Scientist: The target is an ABM domain-containing protein from an Acidimicrobiaceae bacterium: MTKKIRFWAEYDVKPGCIDQLREVVQQQSRWAEDGEPGSLAMNWYLSPDGSRLYTFATEEDMDATWFHSKRWSENPFAEPFGELVETRRMCMYGPIDDKYKELMSKAGIEIEYFEWLTGFDRQTN

The starting nanobody, numbered sequentially like the target, is: QVQLVESGGGLVQAEGSLRLSCLVSGDTYGYFFMGWYRQAPGKQREFVARISLLEFPVYADSVRGRFTISKDNSKKTLYLQMGSLQPEDTAVYYCRLIQNGGYWGQGTQVTVSS

The predicted pose of the binder on its target:
């Protein structure tokens, strides 16, 4: 059983915002990479027409997930990002704490949760 | 489809207190980045306070120690408790939902008399 927690989100992108979006998302990604060592991956994907943005991220465990969530509450790029997108869906995968789920539910955040069934992560040097 | 409705503005004497409320409707992904902004006559809109998912507040230097932001997620309501009010706090105060399209309320007038 893996301890890893994965996060998926889907966003609609406002028309005419692609250059601003690329800049802000790059800033957010670097900010996470520089300050969140337990965030093993954070990748952002844009649809060919630029109207849909997706993110897929991996935390090494639930402690890293809590650290990311606390740190992200102070994200200096939250305002410029939020002006460019609307959230359509959020999913989390893995052994998520009930306390974390309760916090999200109380905040009115609709997250689809999925238990780990099976799989592997191939190690690379 | 998010709507923000401010209330609680009015006329108050210097050193007085006022509590603003903002009711949020329509969004199913929660209200975890929200804030208050204000615009005085002839000035640009400026940041006052914001609050995150984990309810960590951030304040502009000019209001720190005097204002308190909070929210009640079960009521979908953001609050701003304003104390030790001064005439320079006179402005239209706007509620904002930051994370999803940057939605704004219509504003509520706060007037602080000397």
């Amino acid at each position: 059983m893996t301890k890893k927690i994965r996060f998926w989100a889907e966003y609609d992108v406002k028309p005419g915002c692609i250059d601003q979006l690329r800049e802000v998302v790059q800033q957010q990604s670097r900010w996470a990479e520089d300050g969140e060592p337990g965030s093993l991956a954070m990748n952002w994907y844009l649809s060919p027409d630029g109207s849909r943005l997706y993110t897929f991220a991996t935390e090494e465990d639930m402690d890293a997930t809590w650290f990311h969530s606390k740190r992200w509450s102070e994200n200096p790029f939250a305002e410029p990002f939020g002006e460019l997108v609307e959230t359509r869906r959020m999913c989390m995968y893995g052994p998520i704490d009930d306390k974390y789920k309760e916090l999200m539910s109380k905040a009115g955040i609709e997250i689809e949760y999925f238990e780990w069934l099976t799989g592997f992560d191939r190690q690379t040097n | 489809q998010v709507q923000l409705v401010e209330s609680g503005g009015g006329l108050v004497q210097a050193e007085g207190s006022l509590r603003l409320s903002c009711l949020v409707s329509g969004d199913t992904y929660g209200y975890f980045f929200m804030g208050w902004y204000r615009q005085a006559p002839g000035k640009q809109r400026e940041f006052v306070a914001r609050i995150s998912l984990l309810e960590f507040p951030v304040y502009a230097d000019s209001v720190r120690g005097r204002f308190t932001i909070s929210k009640d997620n079960s009521k979908k309501t953001l609050y701003l408790q304003m104390g030790s009010l001064q005439p320079e706090d006179t402005a239209v105060y706007y509620c904002r939902l930051i994370q999803n399209g940057g939605y704004w309320g219509q504003g509520t007038q706060v007037t602080v008399s000397s």

Colleague: All structures and binding effects here are computed, not measured.

Scientist: True or false: the binder edit Gln99Phe changes binding very little.

Colleague: False; predicted binding deteriorates. Gln99, in CDR3, only grazes the target's Gly82 and Val85. With phenylalanine, no reliable pose emerges, so contacts cannot explain the loss.

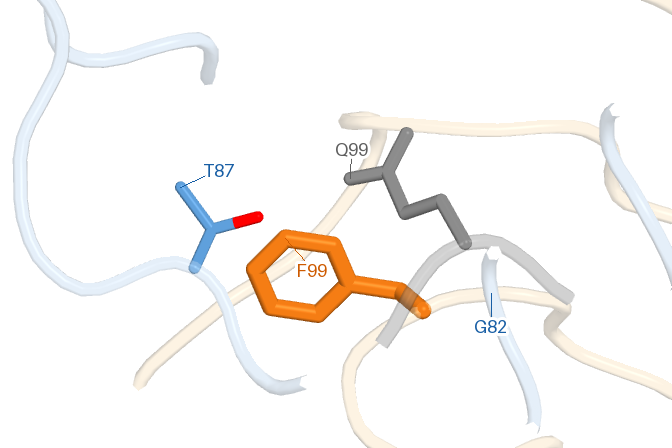
Gln99Phe near Gly82 and Thr87, with the old side chain gray, the new one orange and target residues blue. These views use one predicted model apiece and draw its polar contacts as dashes; the description keeps to bonds found in a majority of the models.

Scientist: Classify Glu55Asp, Gln99Tyr and Gly101Tyr together: enhancing, neutral or detrimental?

Colleague: Strongly enhancing for predicted affinity, so this becomes the parent sequence. Tyr99 lies against the target's Phe81, Gly82 and Val85, pairing backbones with Thr87. Tyr101 keeps glycine's backbone bond to Val85 and adds packing against Lys14, Pro15 and Glu83 through Glu86. Position 55 makes no lasting contact either way. The CDR3 rings plausibly bury more surface, but no edit is isolated.

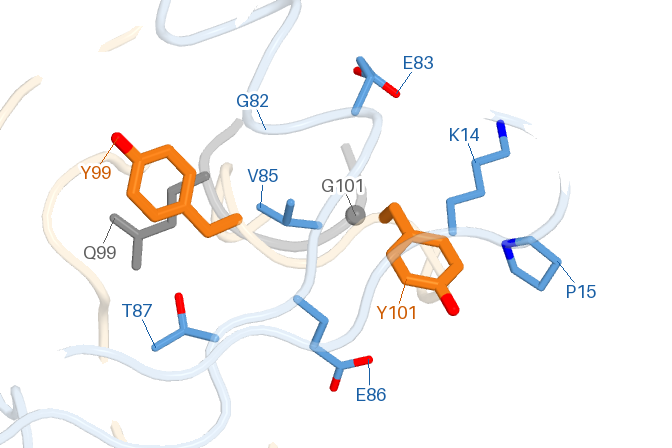
Gly101Tyr and Gln99Tyr with target Lys14, Gly82, Val85 and Thr87.

Scientist: Would Arg96Lys help or hurt?

Colleague: It is predicted to hurt badly. Arg96, in CDR3, just brushes the target's Glu83, while lysine forms salt bridges with Glu79 and Glu83. However, binder Phe32 and Phe33 leave target Trp72, which may outweigh the charge pairing.

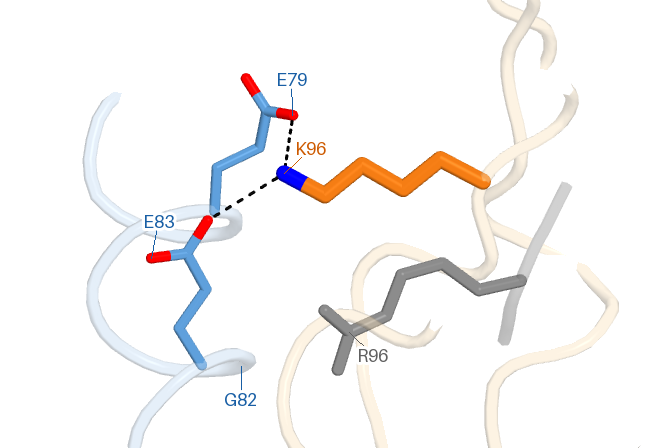
Arg96Lys with target Glu79, Gly82 and Glu83.

Scientist: Does combining Thr28Asn, Leu54Asp and Tyr101Gly improve recognition?

Colleague: No, modelled recognition worsens sharply, with no dependable pose. Thr28 hardly reaches the target, but Leu54 rests against its Ser69, Lys70 and Leu103, and Tyr101 covers the patch around Val85. Charging a hydrophobic contact or removing that ring could each be costly.

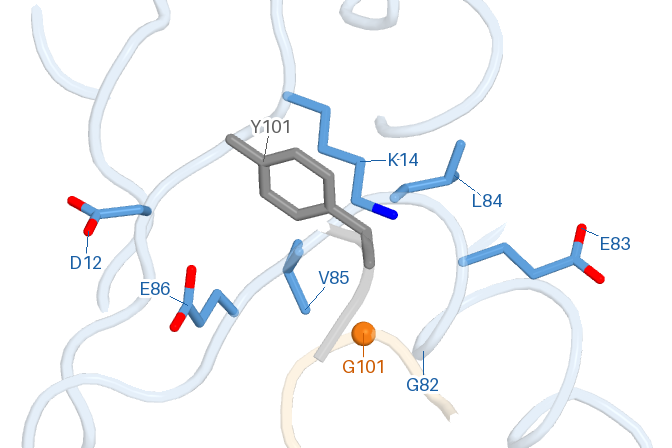
Tyr101Gly with target Lys14 and Gly82 through Glu86.

Scientist: What is the expected outcome of Phe56Ile?

Colleague: Probably improved binding, and this variant becomes the parent sequence. Both side chains, in CDR2, touch the target's Ser73 and Glu74, so the contacts don't explain the gain.

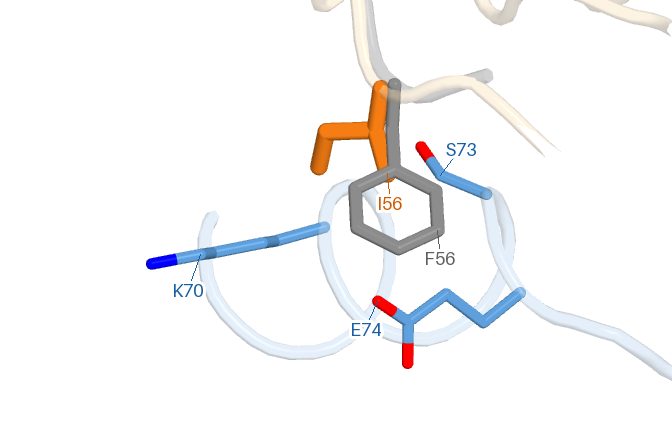
Phe56Ile with target Lys70, Ser73 and Glu74.

Scientist: Can you tell me how binding shifts, if at all, with Ile56Leu?

Colleague: It shifts far downward in the prediction. Leucine keeps target Ser73 but trades Glu74 for Lys70. Binder Phe32 loses target Ser69 and Ser73, and binder Arg50 loses its hydrogen bond to the Ser73 backbone. The side chains are equal in size, so branching probably matters.

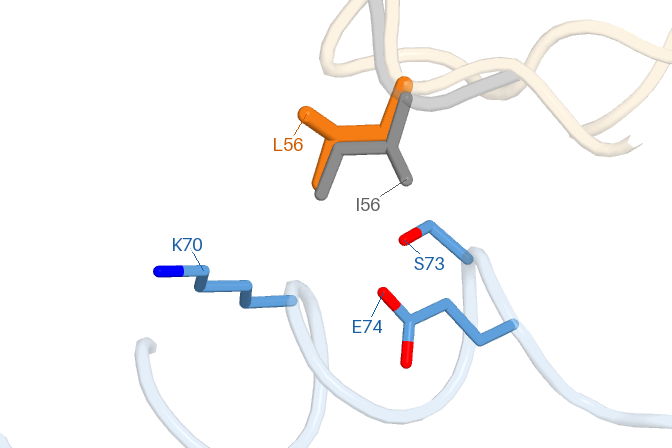
Ile56Leu with target Lys70, Ser73 and Glu74.

Scientist: True or false: Tyr101Pro changes binding very little.

Colleague: False; computed binding deteriorates greatly. Tyrosine spans the target's Lys14 and Glu83 through Glu86, whereas proline touches only Glu86. Proline lacks both the aromatic ring and a backbone NH, which fits the lost packing and the lost backbone bond to Val85.

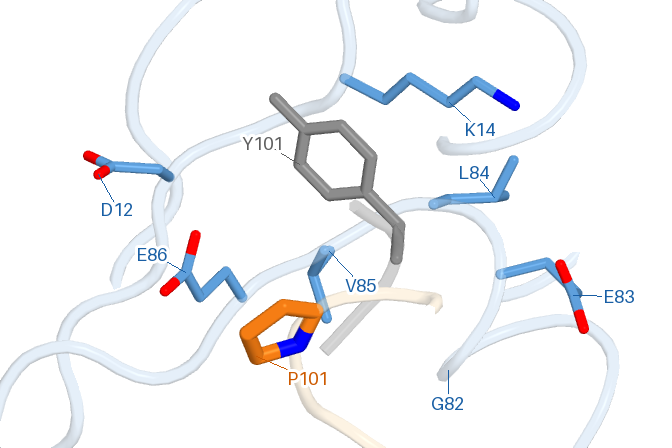
Tyr101Pro with target Lys14, Val85 and Glu86.

Scientist: Is Tyr29Ile enhancing, neutral or detrimental?

Colleague: Very detrimental to predicted affinity. Tyr29, in CDR1, sits against the target's Ala107 and Gly108, pairing backbones with Gly108. Isoleucine instead meets Thr87 and Arg89 and pairs with Glu110. Binder Phe32 also changes partners, suggesting the loop settles less favorably.

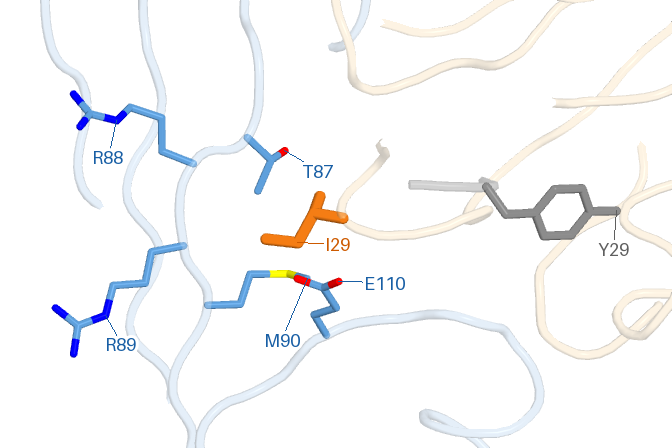
Tyr29Ile with target Thr87, Arg89 and Glu110, the old binder laid onto the new pose.

Scientist: Would Tyr29Asp, Ser52Ala and Tyr99Ile together help or hurt?

Colleague: They are expected to hurt severely, leaving no convincing pose. In the parent sequence, Tyr29 contacts target Ala107 and Gly108, Ser52 hydrogen-bonds to target Ser73, and Tyr99 to target Trp72. The edits remove rings and hydroxyls, but their effects cannot be separated.

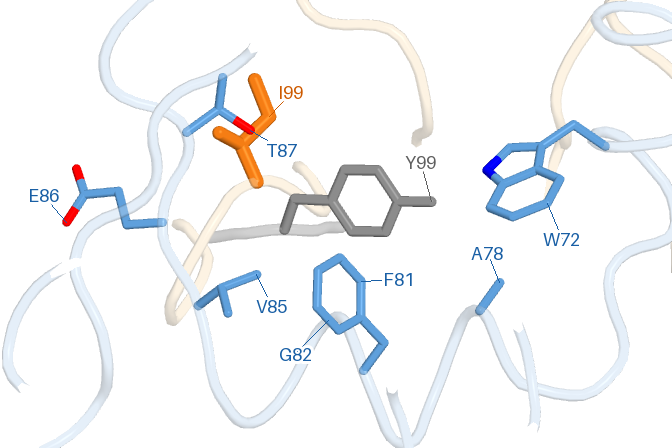
Tyr99Ile laid onto the parent sequence's pose, with target Trp72, Phe81 and Thr87.

Scientist: Does the variant with Tyr31Leu, Phe33Leu and Leu54Ala improve recognition?

Colleague: No, predicted recognition is much worse, and the pose is uncertain. Binder Tyr31 normally meets target Thr87 and Met90, Phe33 meets target Trp72, Ser73 and Ala78, and Leu54 reaches target Leu103. All the replacements are smaller, so they may leave gaps.

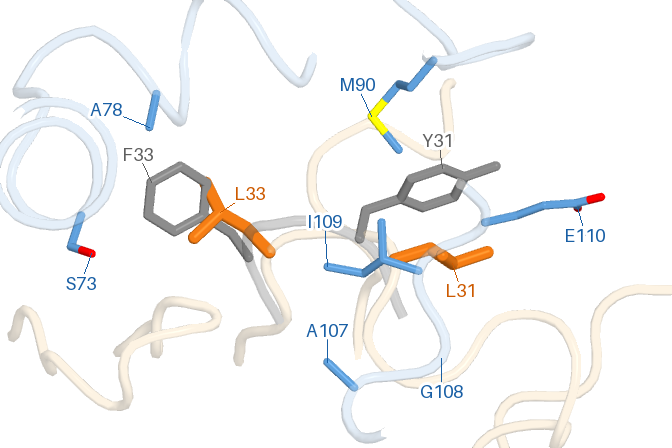
Phe33Leu and Tyr31Leu laid onto the parent sequence's pose, with target Ser73, Ala78 and Met90.

Scientist: What should I expect from Arg96Pro?

Colleague: Probably much weaker binding, with no trustworthy pose. In the current parent sequence, Arg96 forms a salt bridge with target Glu83. Proline removes the charge and may distort the strand entering CDR3.

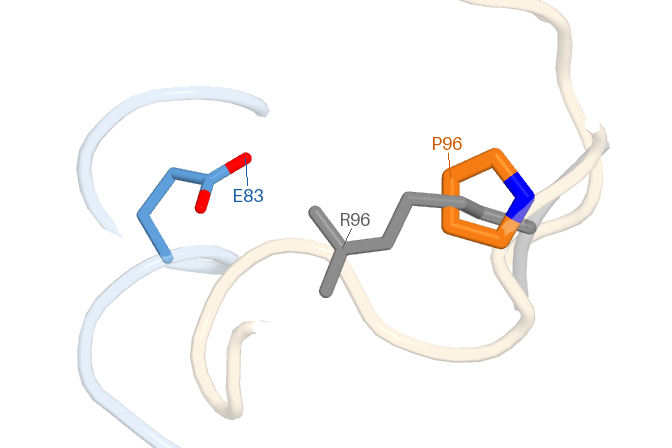
Arg96Pro laid onto the parent sequence's pose, with target Glu83.

Scientist: How does binding shift, if at all, with Phe33Arg?

Colleague: Predicted binding falls steeply, and the binder cannot be placed reliably. This CDR1 ring lies against the target's Trp72, Ser73 and Ala78, a largely nonpolar patch that probably suits a flexible, charged side chain poorly.

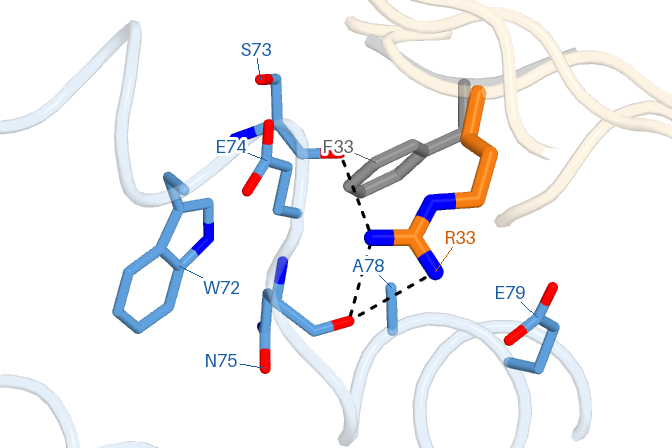
Phe33Arg with target Trp72, Ser73 and Ala78.

Scientist: True or false: Ser52Phe makes little difference.

Colleague: False; modelled binding deteriorates markedly. Phenylalanine touches the target's Ser73 and Ala78 but gives up serine's hydrogen bond to Ser73. Binder Phe32 and Phe33 also lose Ser73, suggesting that bulk in CDR2 crowds them out.

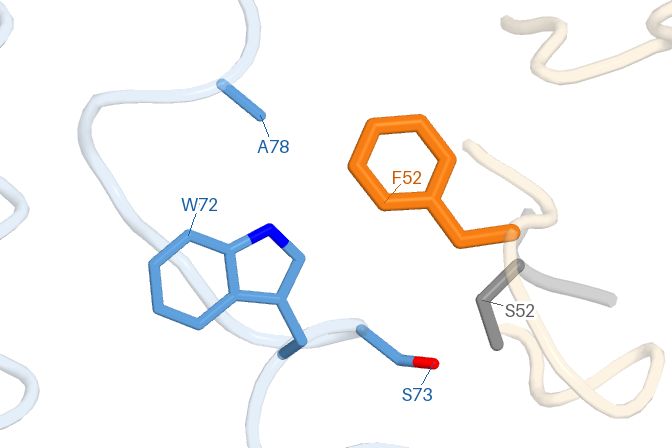
Ser52Phe with target Trp72, Ser73 and Ala78.

Scientist: How would you classify Tyr29Trp?

Colleague: About neutral for predicted affinity, so Tyr29 stays. Tryptophan retains the target's Ala107 and Gly108, though without the backbone bond. Another aromatic ring apparently serves where isoleucine does not.

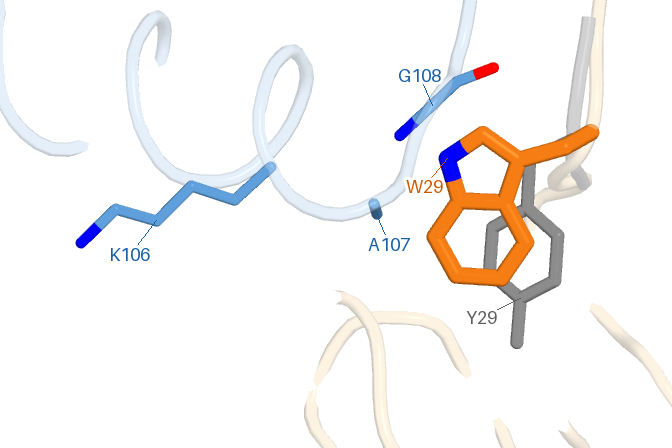
Tyr29Trp with target Lys106, Ala107 and Gly108.

Scientist: Would Thr28Asn alone help or hurt?

Colleague: It is predicted to help, and joins the parent sequence. Threonine, in CDR1, only skims the target's Gly108 and Glu110, while asparagine settles against Glu110, perhaps through its longer polar reach. The gain comes despite losing binder Arg96's salt bridge. It also suggests that Leu54Asp, Tyr101Gly or both drive the loss in the earlier variant containing this edit.

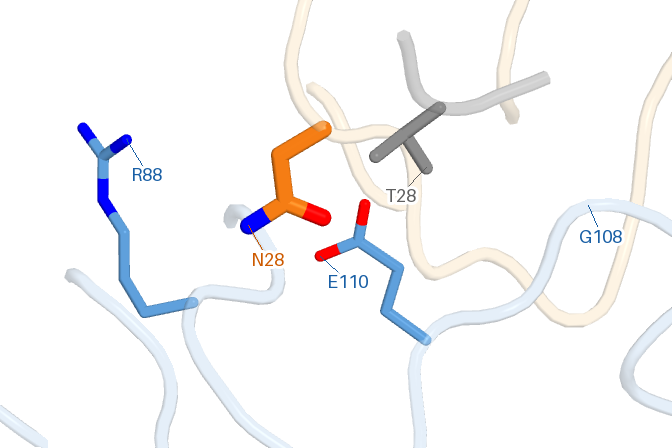
Thr28Asn with target Arg88, Gly108 and Glu110.

Scientist: Do Leu53Phe, Leu54Gln and Asn100His together improve recognition?

Colleague: No, computed recognition worsens greatly, with no clear pose. Leu53 fits against target Leu103, Met104 and Ile109, and Leu54 against target Trp66, Ser69, Lys70 and Leu103. Asn100 pairs backbones with target Val85. Added bulk or polarity may disturb the leucines' packing, but no single edit can be blamed.

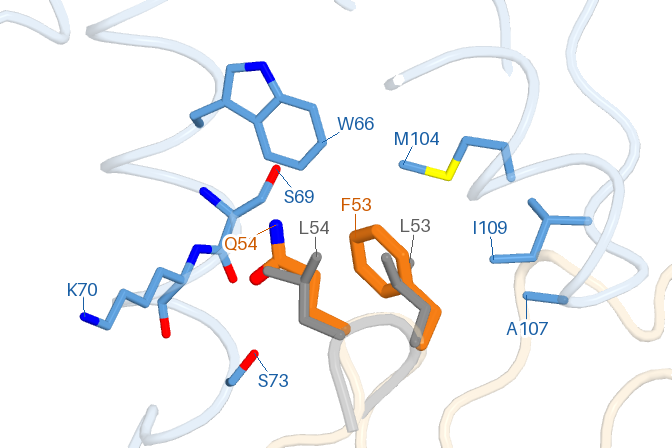
Leu54Gln and Leu53Phe laid onto the parent sequence's pose, with target Trp66, Lys70, Met104 and Ile109.

Scientist: Which design is best overall?

Colleague: The one carrying Thr28Asn, Glu55Asp, Phe56Ile, Gln99Tyr and Gly101Tyr, which has a confident pose and is predicted to bind far better than the start: QVQLVESGGGLVQAEGSLRLSCLVSGDNYGYFFMGWYRQAPGKQREFVARISLLDIPVYADSVRGRFTISKDNSKKTLYLQMGSLQPEDTAVYYCRLIYNYGYWGQGTQVTVSS

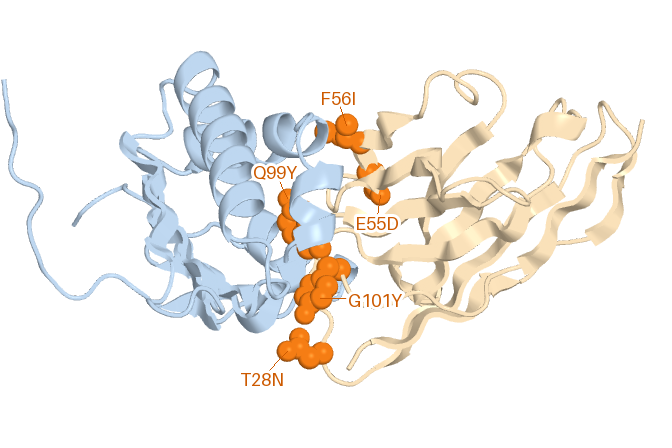
The final complex, with the target pale blue, the binder pale orange and side chains that differ from the start as orange spheres.

Scientist: What does this target want from a binder?

Colleague: The predictions favor tyrosines at binder positions 99 and 101, in a CDR3 that pairs backbones with target Val85 and Thr87. Around target Trp72 and Ser73, they favor the binder's aromatic Phe32 and Phe33, a small hydrogen-bonding Ser52, and isoleucine at 56. Binder Leu53 and Leu54 cover the hydrophobic patch around target Leu103, though neither is edited alone. CDR1 does best with asparagine at 28 and an aromatic ring at 29.

They disfavor proline at 96 or 101, lysine at 96, arginine at 33, bulk at 52, leucine at 56, and phenylalanine introduced alone at 99. Extra salt bridges appear to be a poor trade for aromatic packing.